Fitting a nanobody to a universal stress protein

How do you cover a patch of protein that is partly greasy and partly polar? This site on a universal stress protein is mostly helical, with leucines and alanines lying among an aspartate, a histidine and glutamines. A binder has to bury the nonpolar side chains without leaving their polar neighbors short of hydrogen bonds. The structures and binding effects here are a prediction model's presumably reasonable guesses, not measurements.

The target: MYQKIVVPIDNSDTAAAAFDHALALAQLAKSELILLHVSDISRATIASSVMPGLDLPSYDEQRDRVEGEIQAMLDRLSLQAQNQGIACSNRLIEQRGGNAADALLKAAALVHADLIVMGTHGYSGFMHLIFGSMAESLLHRTTIPVLLVRLNEDDDE

The starting nanobody: QVQLQESGGGLVQPGGSLRLSCAASGLTSSVPLMSWYRQAPGKERELVATTLMDLPLTQYADSVKGRFTISRDNAKNTVSLQMNSLKPEDTAVYYCNLLEFRRGEKDEYWGQGTQVTVSS

Computed backbone of the complex, before any changes:
């Protein structure tokens, strides 16, 4: 049980907390981790990422820059896990529009994942946890168990 | 800095019971993994039991399954090991171990150890 764990990764603090939790779980269960990122490479999304300025790169150059940074992050996290003796691989999934949660779940099924560990945002005090659109969509569609890692709200952070 | 303090060791007859405790202070991570290891004279240190502190997920060495139970008190950052049906082979120094994970980095901490002796 919990032998192949998919971890959705982005630059958020909640994804970092999910990765830390997946490392602890994999240490205990001797699990393999598979880090996934769904990159929306639609022209609309890439255009919204365009930096203003004189050196506006082509669509291909903009996409390559964005995905290069994501791939470097995935590689770094995989190496961190591997350096601790945890089997870990990663995959950047390109998608032109569509539902990112479906793409993630399809990839998780193809690697025969038995758990998805992902983060969600939380508010301390008077509010319930607020799920991002990815987490909500994934939970509505999944047949794979999901462990949600809540980030503690602390103003000292 | 994280510090671990074990207690509860001692001398017990075969078939008896002991309860070990490990209190952690100075934690900075949100994802601690706590474990008990033991080392008998002339042998290598071995994992006995491990638990996630924020989830009821545990693992045991085959040699102690059904006899030992790890439990946690998150309010006090404490883990305990209930050891039942003790055998002479359980004689060892028992060590508390803590792993913290923060942004992919692992930090490991050990306690001083507490002696458990099972003798007839």
């Amino acid at each position: 049980m919990y032998q192949k764990i998919v971890v959705p990764i982005d630059n958020s603090d909640t994804a970092a907390a999910a990765f830390d939790h997946a490392l602890a779980l994999a240490q205990l269960a001797k699990s393999e981790l598979i880090l996934l990122h769904v990159s929306d490479i639609s022209r609309a999304t890439i255009a919204s990422s365009v930096m203003p300025g004189l050196d506006l790169p082509s669509y291909d150059e903009q996409r390559d820059r964005v995905e290069g940074e994501i791939q470097a992050m995935l590689d770094r996290l995989s190496l961190q896990a591997q350096n601790q003796g945890i089997a870990c691989s990663n995959r950047l999934i390109e998608q032109r529009g569509g539902n990112a949660a479906d793409a993630l779940l399809k990839a998780a099924a193809l690697v025969h994942a038995d758990l998805i560990v992902m983060g969600t945002h939380g508010y301390s005090g008077f509010m319930h946890l607020i799920f991002g659109s990815m987490a909500e969509s994934l939970l509505h569609r999944t047949t794979i168990p999901v462990l949600l890692v809540r980030l503690n709200e602390d103003d000292d952070e | 800095q994280v510090q671990l303090q074990e207690s509860g060791g001692g001398l017990v007859q075969p078939g008896g019971s002991l309860r070990l405790s490990c209190a952690a202070s100075g934690l900075t991570s949100s994802v601690p993994l706590m474990s008990w290891y033991r080392q008998a004279p002339g042998k290598e240190r071995e994992l006995v039991a491990t638990t996630l502190m924020d989830l009821p997920l545990t693992q045991y060495a085959d040699s102690v399954k059904g006899r030992f139970t790890i439990s946690r008190d998150n309010a006090k950052n404490t883990v305990s090991l209930q050891m039942n049906s003790l055998k002479p082979e359980d004689t060892a120094v028992y060590y508390c171990n803590l792993l913290e994970f923060r942004r992919g980095e692992k930090d490991e901490y050990w306690g001083q150890g507490t002696q458990v002796t099972v003798s007839s």

Numbering runs sequentially along each chain, not by an antibody scheme. The nanobody's CDR1 loop meets target H21, Q27 and L28, CDR2 lays leucines over target A24, L25, Y2 and L147, and CDR3 reaches from target D20 to Q84. Each mutant is made from, and compared with, the reference, meaning the best design so far. Swaps are always in the binder.

Is the predicted effect of L52→F, D54→S, L57→V and R103→G on affinity positive, negative, or null? Negative. In CDR2, F52 still covers target A24 and L25, and V57 adds target L28, but S54 only grazes target H21, where the aspartate makes a hydrogen bond. In CDR3, G103 gives up a salt bridge to target D13 and a backbone bond to Q80, while binder L99 and K106 lose their packing. No single swap can be blamed, and the start remains the reference.

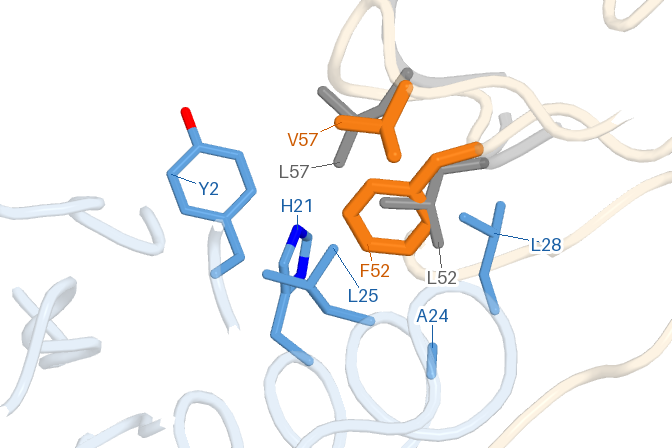
L52→F and L57→V near target Y2, A24, L25 and L28, with old side chains gray, new ones orange and target residues blue. Only one of the repeated predictions is pictured each time, with dashes for its possible hydrogen bonds; the discussion ignores those that don't recur across predictions.

Is the mutant with V31→P, L55→I, G104→P and E105→L a predicted upgrade? No, a large downgrade, with no reliable placement on the target. In the reference, binder V31 and L55 rest against target H21, E105 contributes little, and the G104 backbone bonds to target D20 and Q84. Proline restricts the backbone and has no amide hydrogen, so it may suit 104 badly.

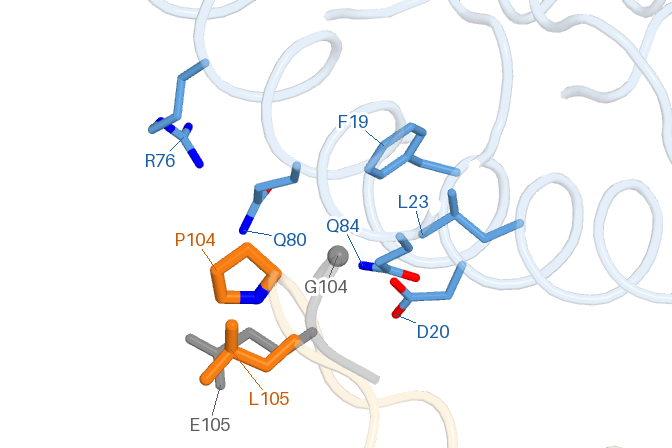
G104→P and E105→L laid onto the reference pose, near target D20, Q80 and Q84.

Is the mutant with L57→I, F101→Y, G104→R and K106→R expected to bind worse? Yes, far worse, and its position is uncertain. The swaps at 57 and 106 are chemically mild. Binder F101, however, lies against target D20, L23 and A24, where an added hydroxyl might be buried without a partner. Arginine may also crowd the close approach that G104 makes.

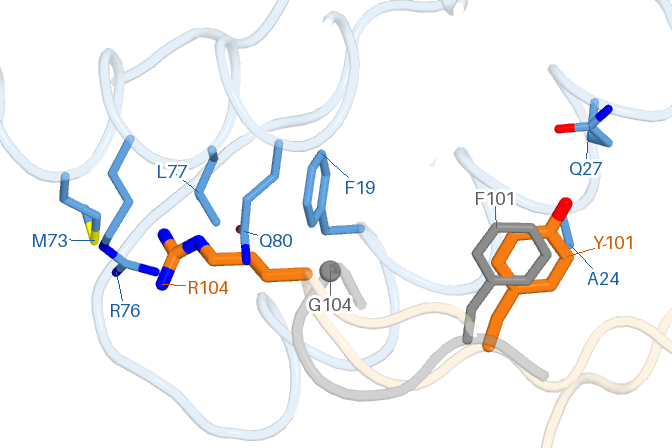
F101→Y and G104→R laid onto the reference pose, near target F19, A24, Q27 and Q80.

Would T50→V, L55→F, F101→Y and K106→S make a stronger or a weaker candidate? Much weaker, the prediction suggests, with no convincing complex. The swaps disturb CDR2 packing on target L28, H21 and L147, and shorten the side chain that reaches target Q84. Binder G104 is intact this time, so suspicion of Y101 grows.

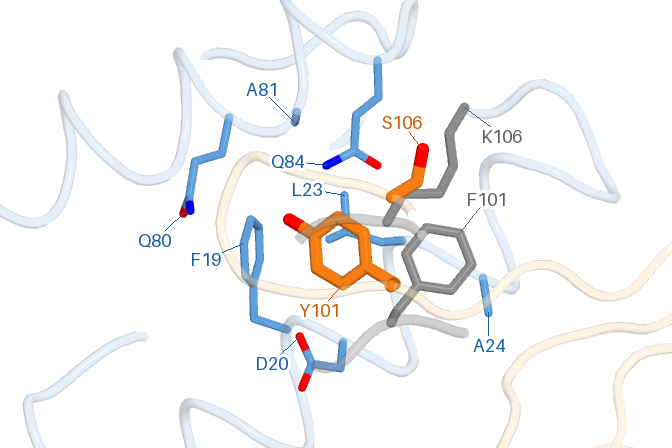
F101→Y and K106→S laid onto the reference pose, near target D20, L23, A24 and Q84.

Suppose someone swaps in V31→P and K106→M. Is that an upgrade for predicted binding? No, a large downgrade. Binder M106 packs against target Q84 as the lysine does, but P31 only brushes target H21, and the nanobody shifts on the site. The small local changes do not explain so large a drop.

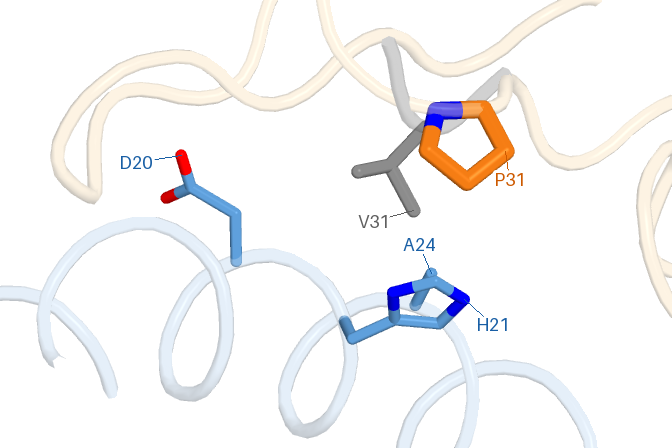
V31→P beside target D20, H21 and A24.

Up, down, or flat: where does predicted binding go with T51→V, F101→Y, R102→S and E105→Y? Far down, and no dependable pose emerges. Binder T51, R102 and E105 hardly meet the target in the reference, which leaves F101 as the only substantial contact altered. That points again to the tyrosine, though the other swaps could reshape the loops.

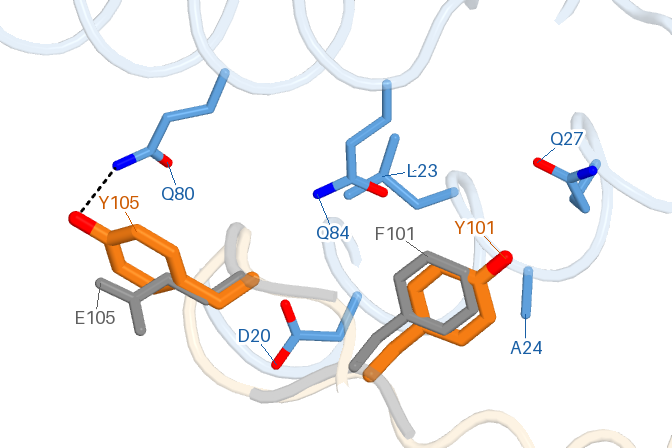
F101→Y and E105→Y near target D20, L23, A24 and Q84.

Is the computed effect of T28→I and D54→S positive, negative, or null? Positive. Binder position 28 makes no lasting contact with either side chain. Here S54 keeps the hydrogen bond to target H21, so that bond does not need a charge. In CDR3, G104 gains a backbone bond to target Q80, and K106 gains one to target Q84. The credit cannot be divided, and both swaps enter the reference.

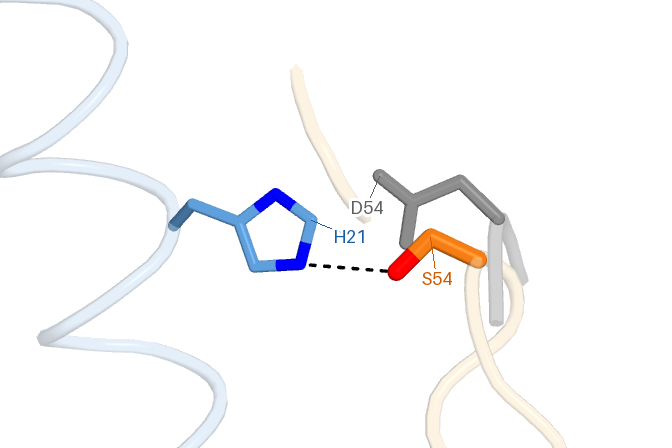
D54→S beside target H21.

Do S29→Q, V31→L, T51→L and L57→F amount to a predicted upgrade? No, a downgrade. Binder F57 spreads from target L28 onto Y2 and L25, but L31 loses target H21, Q29 finds no partner and L51 remains marginal. Binder L52 also leaves target A24, and CDR3 loses its backbone bonds to target Q80. Extra packing in one place seems not to repay the losses elsewhere.

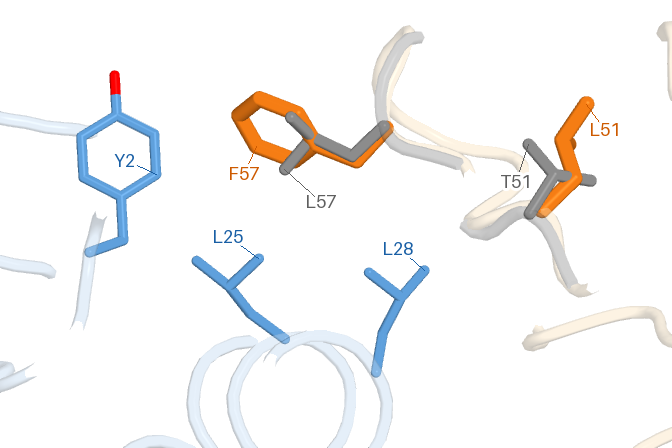
L57→F and T51→L near target Y2, L25 and L28.

Should we expect worse binding from F101→L, R102→V, R103→W and K106→Q? Yes, far worse, with no trustworthy docking. In the reference, the binder's F101 ring spans target D20, L23, A24, Q27 and I86, a breadth that leucine probably cannot match. The mutant also removes three positive charges from CDR3, including the partner of target D13, so the cause is unresolved.

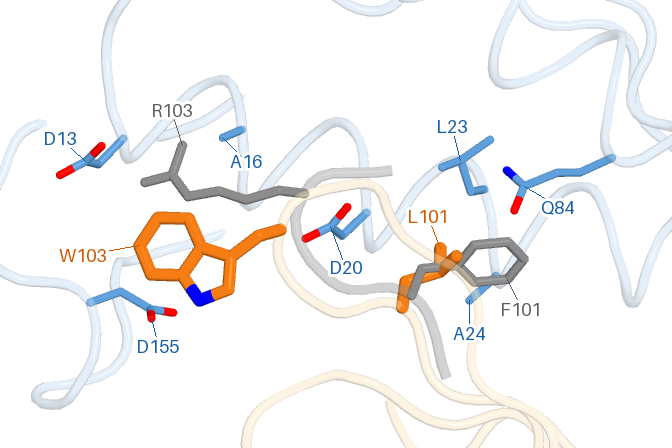
R103→W and F101→L laid onto the reference pose, near target D13, D20, L23 and A24.

Is the mutant with V31→P, P32→Y, L99→K and R103→G a stronger or a weaker candidate? Stronger, by prediction. Binder P31 now packs on target D20 as well as H21, while Y32 makes no stable contact. K99 keeps the leucine's packing on target Q27, and K106 gains a hydrogen bond to that glutamine. G103 retains the backbone bond to target D20 but drops the D13 salt bridge, which therefore looks dispensable. Packing on target A24 by binder L52 also goes, as do backbone bonds to target Q80 and the one from K106 to Q84.

All four swaps join the reference. V31→P and R103→G have each appeared in a losing mutant, a reminder that a group's result is no verdict on each member.

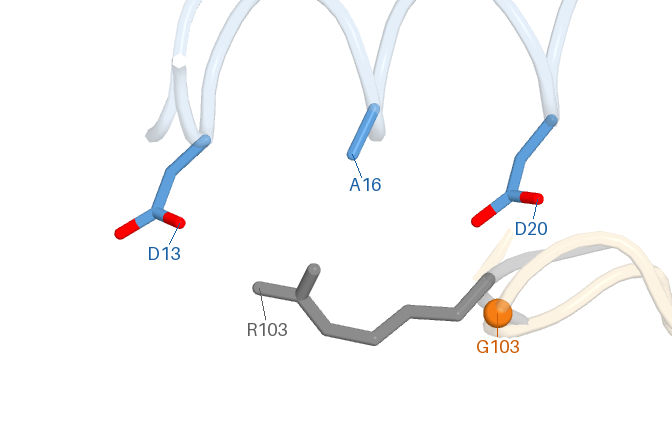
R103→G near target D13, A16 and D20.

Suppose L33→P and F101→I go in. Does predicted binding improve? No, it falls sharply, and the placement becomes unreliable. Binder L33 covers target Q27 and L28, next to where F101 sits. Both replacements are nonpolar, but proline has less reach and isoleucine lacks the flat ring, so shape probably matters as well as greasiness.

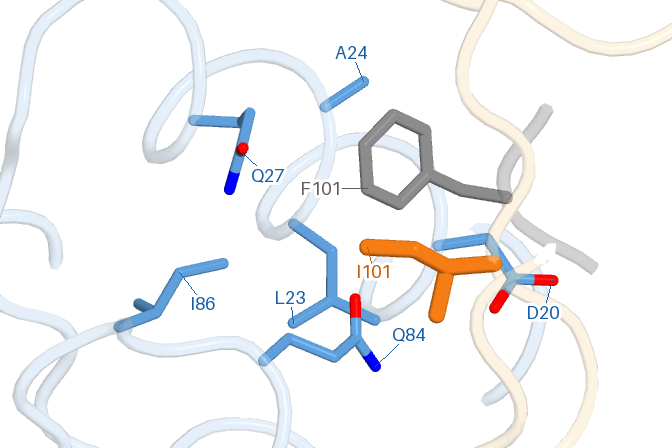
F101→I laid onto the reference pose, near target D20, L23, A24 and Q27.

Do P31→Y, L33→V, F101→V and R102→Y send predicted binding up, down, or nowhere? Far down, without a credible pose. Valines shorten the same two binder side chains, plausibly leaving the target helix poorly covered from L23 to L28. Y31 adds bulk where proline fits against target D20 and H21, and Y102 replaces a residue that scarcely makes contact.

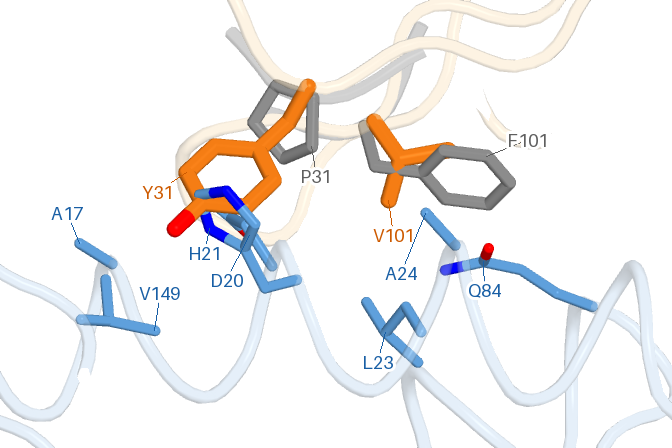
P31→Y and F101→V laid onto the reference pose, near target D20, H21, L23 and A24.

Is the modelled effect of T58→M, K99→S, G104→V and K106→Y positive, negative, or null? Strongly negative, and the complex is poorly defined. Binder T58 is peripheral, but both lysines touch target Q27 in the reference. Valine also puts a branched side chain at 104, where glycine brings the backbone up to target D20 and Q84. As with proline and arginine, a side chain there may simply not fit.

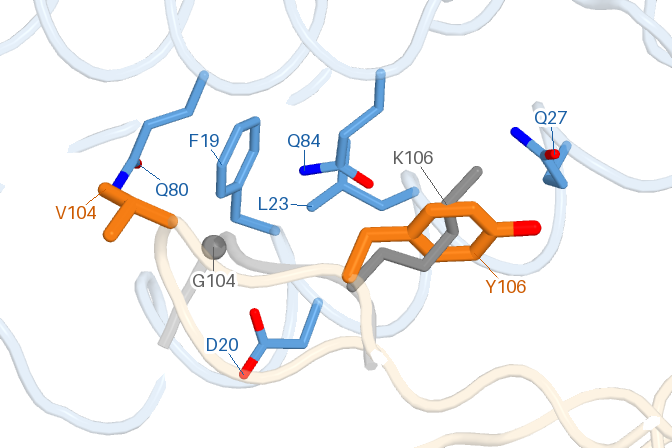
G104→V and K106→Y laid onto the reference pose, near target D20, Q27, Q80 and Q84.

Are S30→G, P56→G, E100→L and K106→M a predicted upgrade? Yes, an upgrade. Binder positions 30, 56 and 100 make no persistent contact before or after. M106 keeps the packing on target Q84 but loses the lysine's hydrogen bond to target Q27, which binder K99 also stops touching. The contacts do not explain the gain, which might come from altered loop shapes. This mutant becomes the reference.

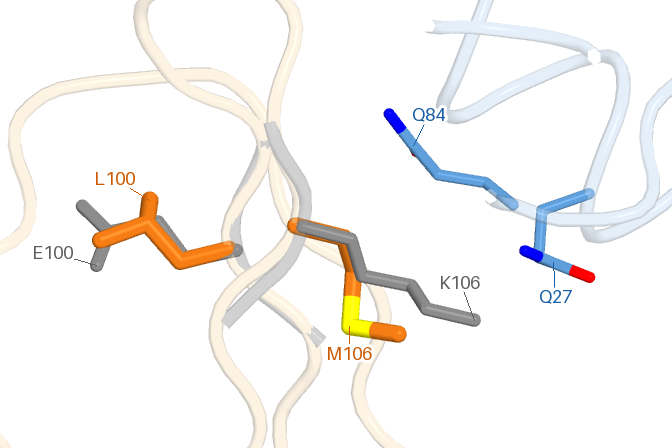
K106→M and E100→L, with target Q27 and Q84.

Is the mutant with L33→P, S54→R, L57→P and M106→K predicted to bind worse? Yes, far worse, with no secure position on the target. Prolines replace the binder leucines that cover target Q27, L28 and Y2, and may distort the backbone too. Arginine is much longer than the serine that bonds to target H21. K106 merely restores a residue that earlier references carry.

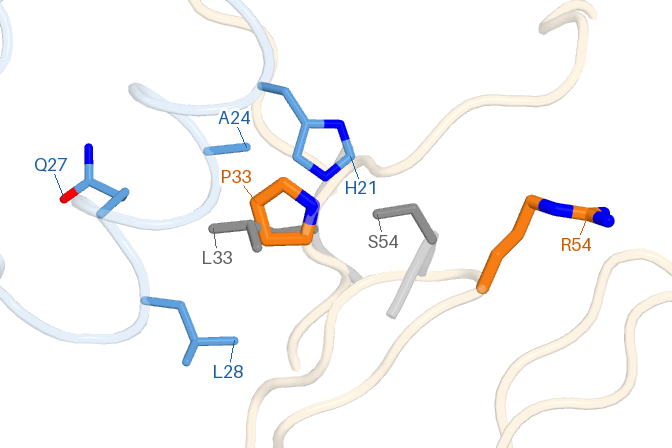
L33→P and S54→R laid onto the reference pose, near target H21, A24, Q27 and L28.

Would L33→T, T51→I, G103→R and G104→P give a stronger or a weaker candidate? Much weaker, according to the prediction. Binder T33 loses target Q27 and L28 and only skims A24, while I51 stays marginal. R103 packs on target A16, F19 and Q80 without recovering the salt bridge, and P104 bonds through its backbone to Q80. Positions 103 and 104 thus abandon their bonds to target D20 and Q84, and F101 loses D20 as well. The new contacts appear to be poor substitutes.

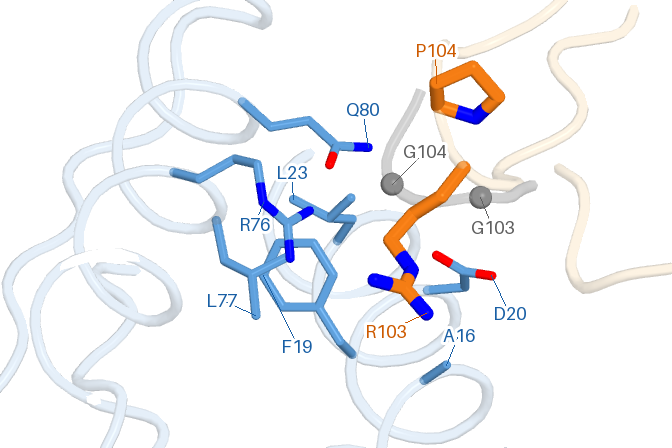
G103→R and G104→P near target A16, F19, D20 and Q80.

The best design overall is the reference carrying T28→I, S30→G, V31→P, P32→Y, D54→S, P56→G, L99→K, E100→L, R103→G and K106→M. Its predicted binding is far better than the start's, and its interface is modelled with confidence.

Its sequence: QVQLQESGGGLVQPGGSLRLSCAASGLISGPYLMSWYRQAPGKERELVATTLMSLGLTQYADSVKGRFTISRDNAKNTVSLQMNSLKPEDTAVYYCNLKLFRGGEMDEYWGQGTQVTVSS

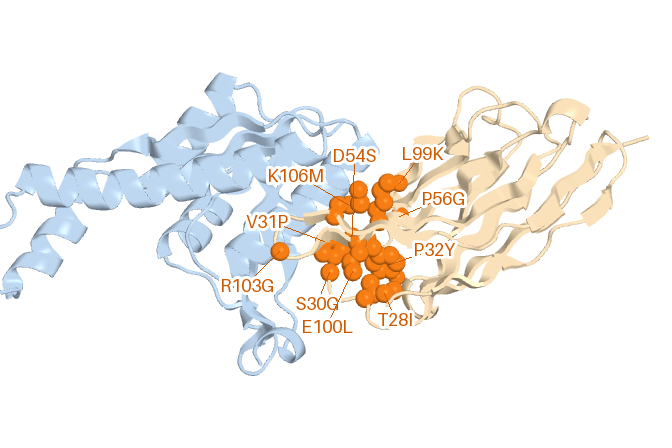
The whole final complex, with the target pale blue, the binder pale orange and side chains that differ from the start as orange spheres.

So what does this target want? The predictions favor nonpolar cover along its helix: phenylalanine at binder 101 over target D20, L23, A24 and Q27, and leucine at binder 33 over target Q27 and L28. In CDR2 they favor keeping L52, L55 and L57 against target L25, L147 and Y2 respectively, with T50 and Q59 beside target L28.

For the polar residues, they favor small binder side chains and backbone bonds. S54 bonds to target H21, G103 and G104 to target D20, and G104 also to target Q84. In the final setting, a compact P31 packs on target D20 and H21, and M106 lies along target Q84. A salt bridge to target D13 appears unnecessary.

The predictions argue against replacing binder F101, even with tyrosine, against shortening L33, and against any side chain at 104. Every mutant that does one of these fares far worse, though each also carries other swaps, so these warnings rest on a recurring pattern and not on isolated tests.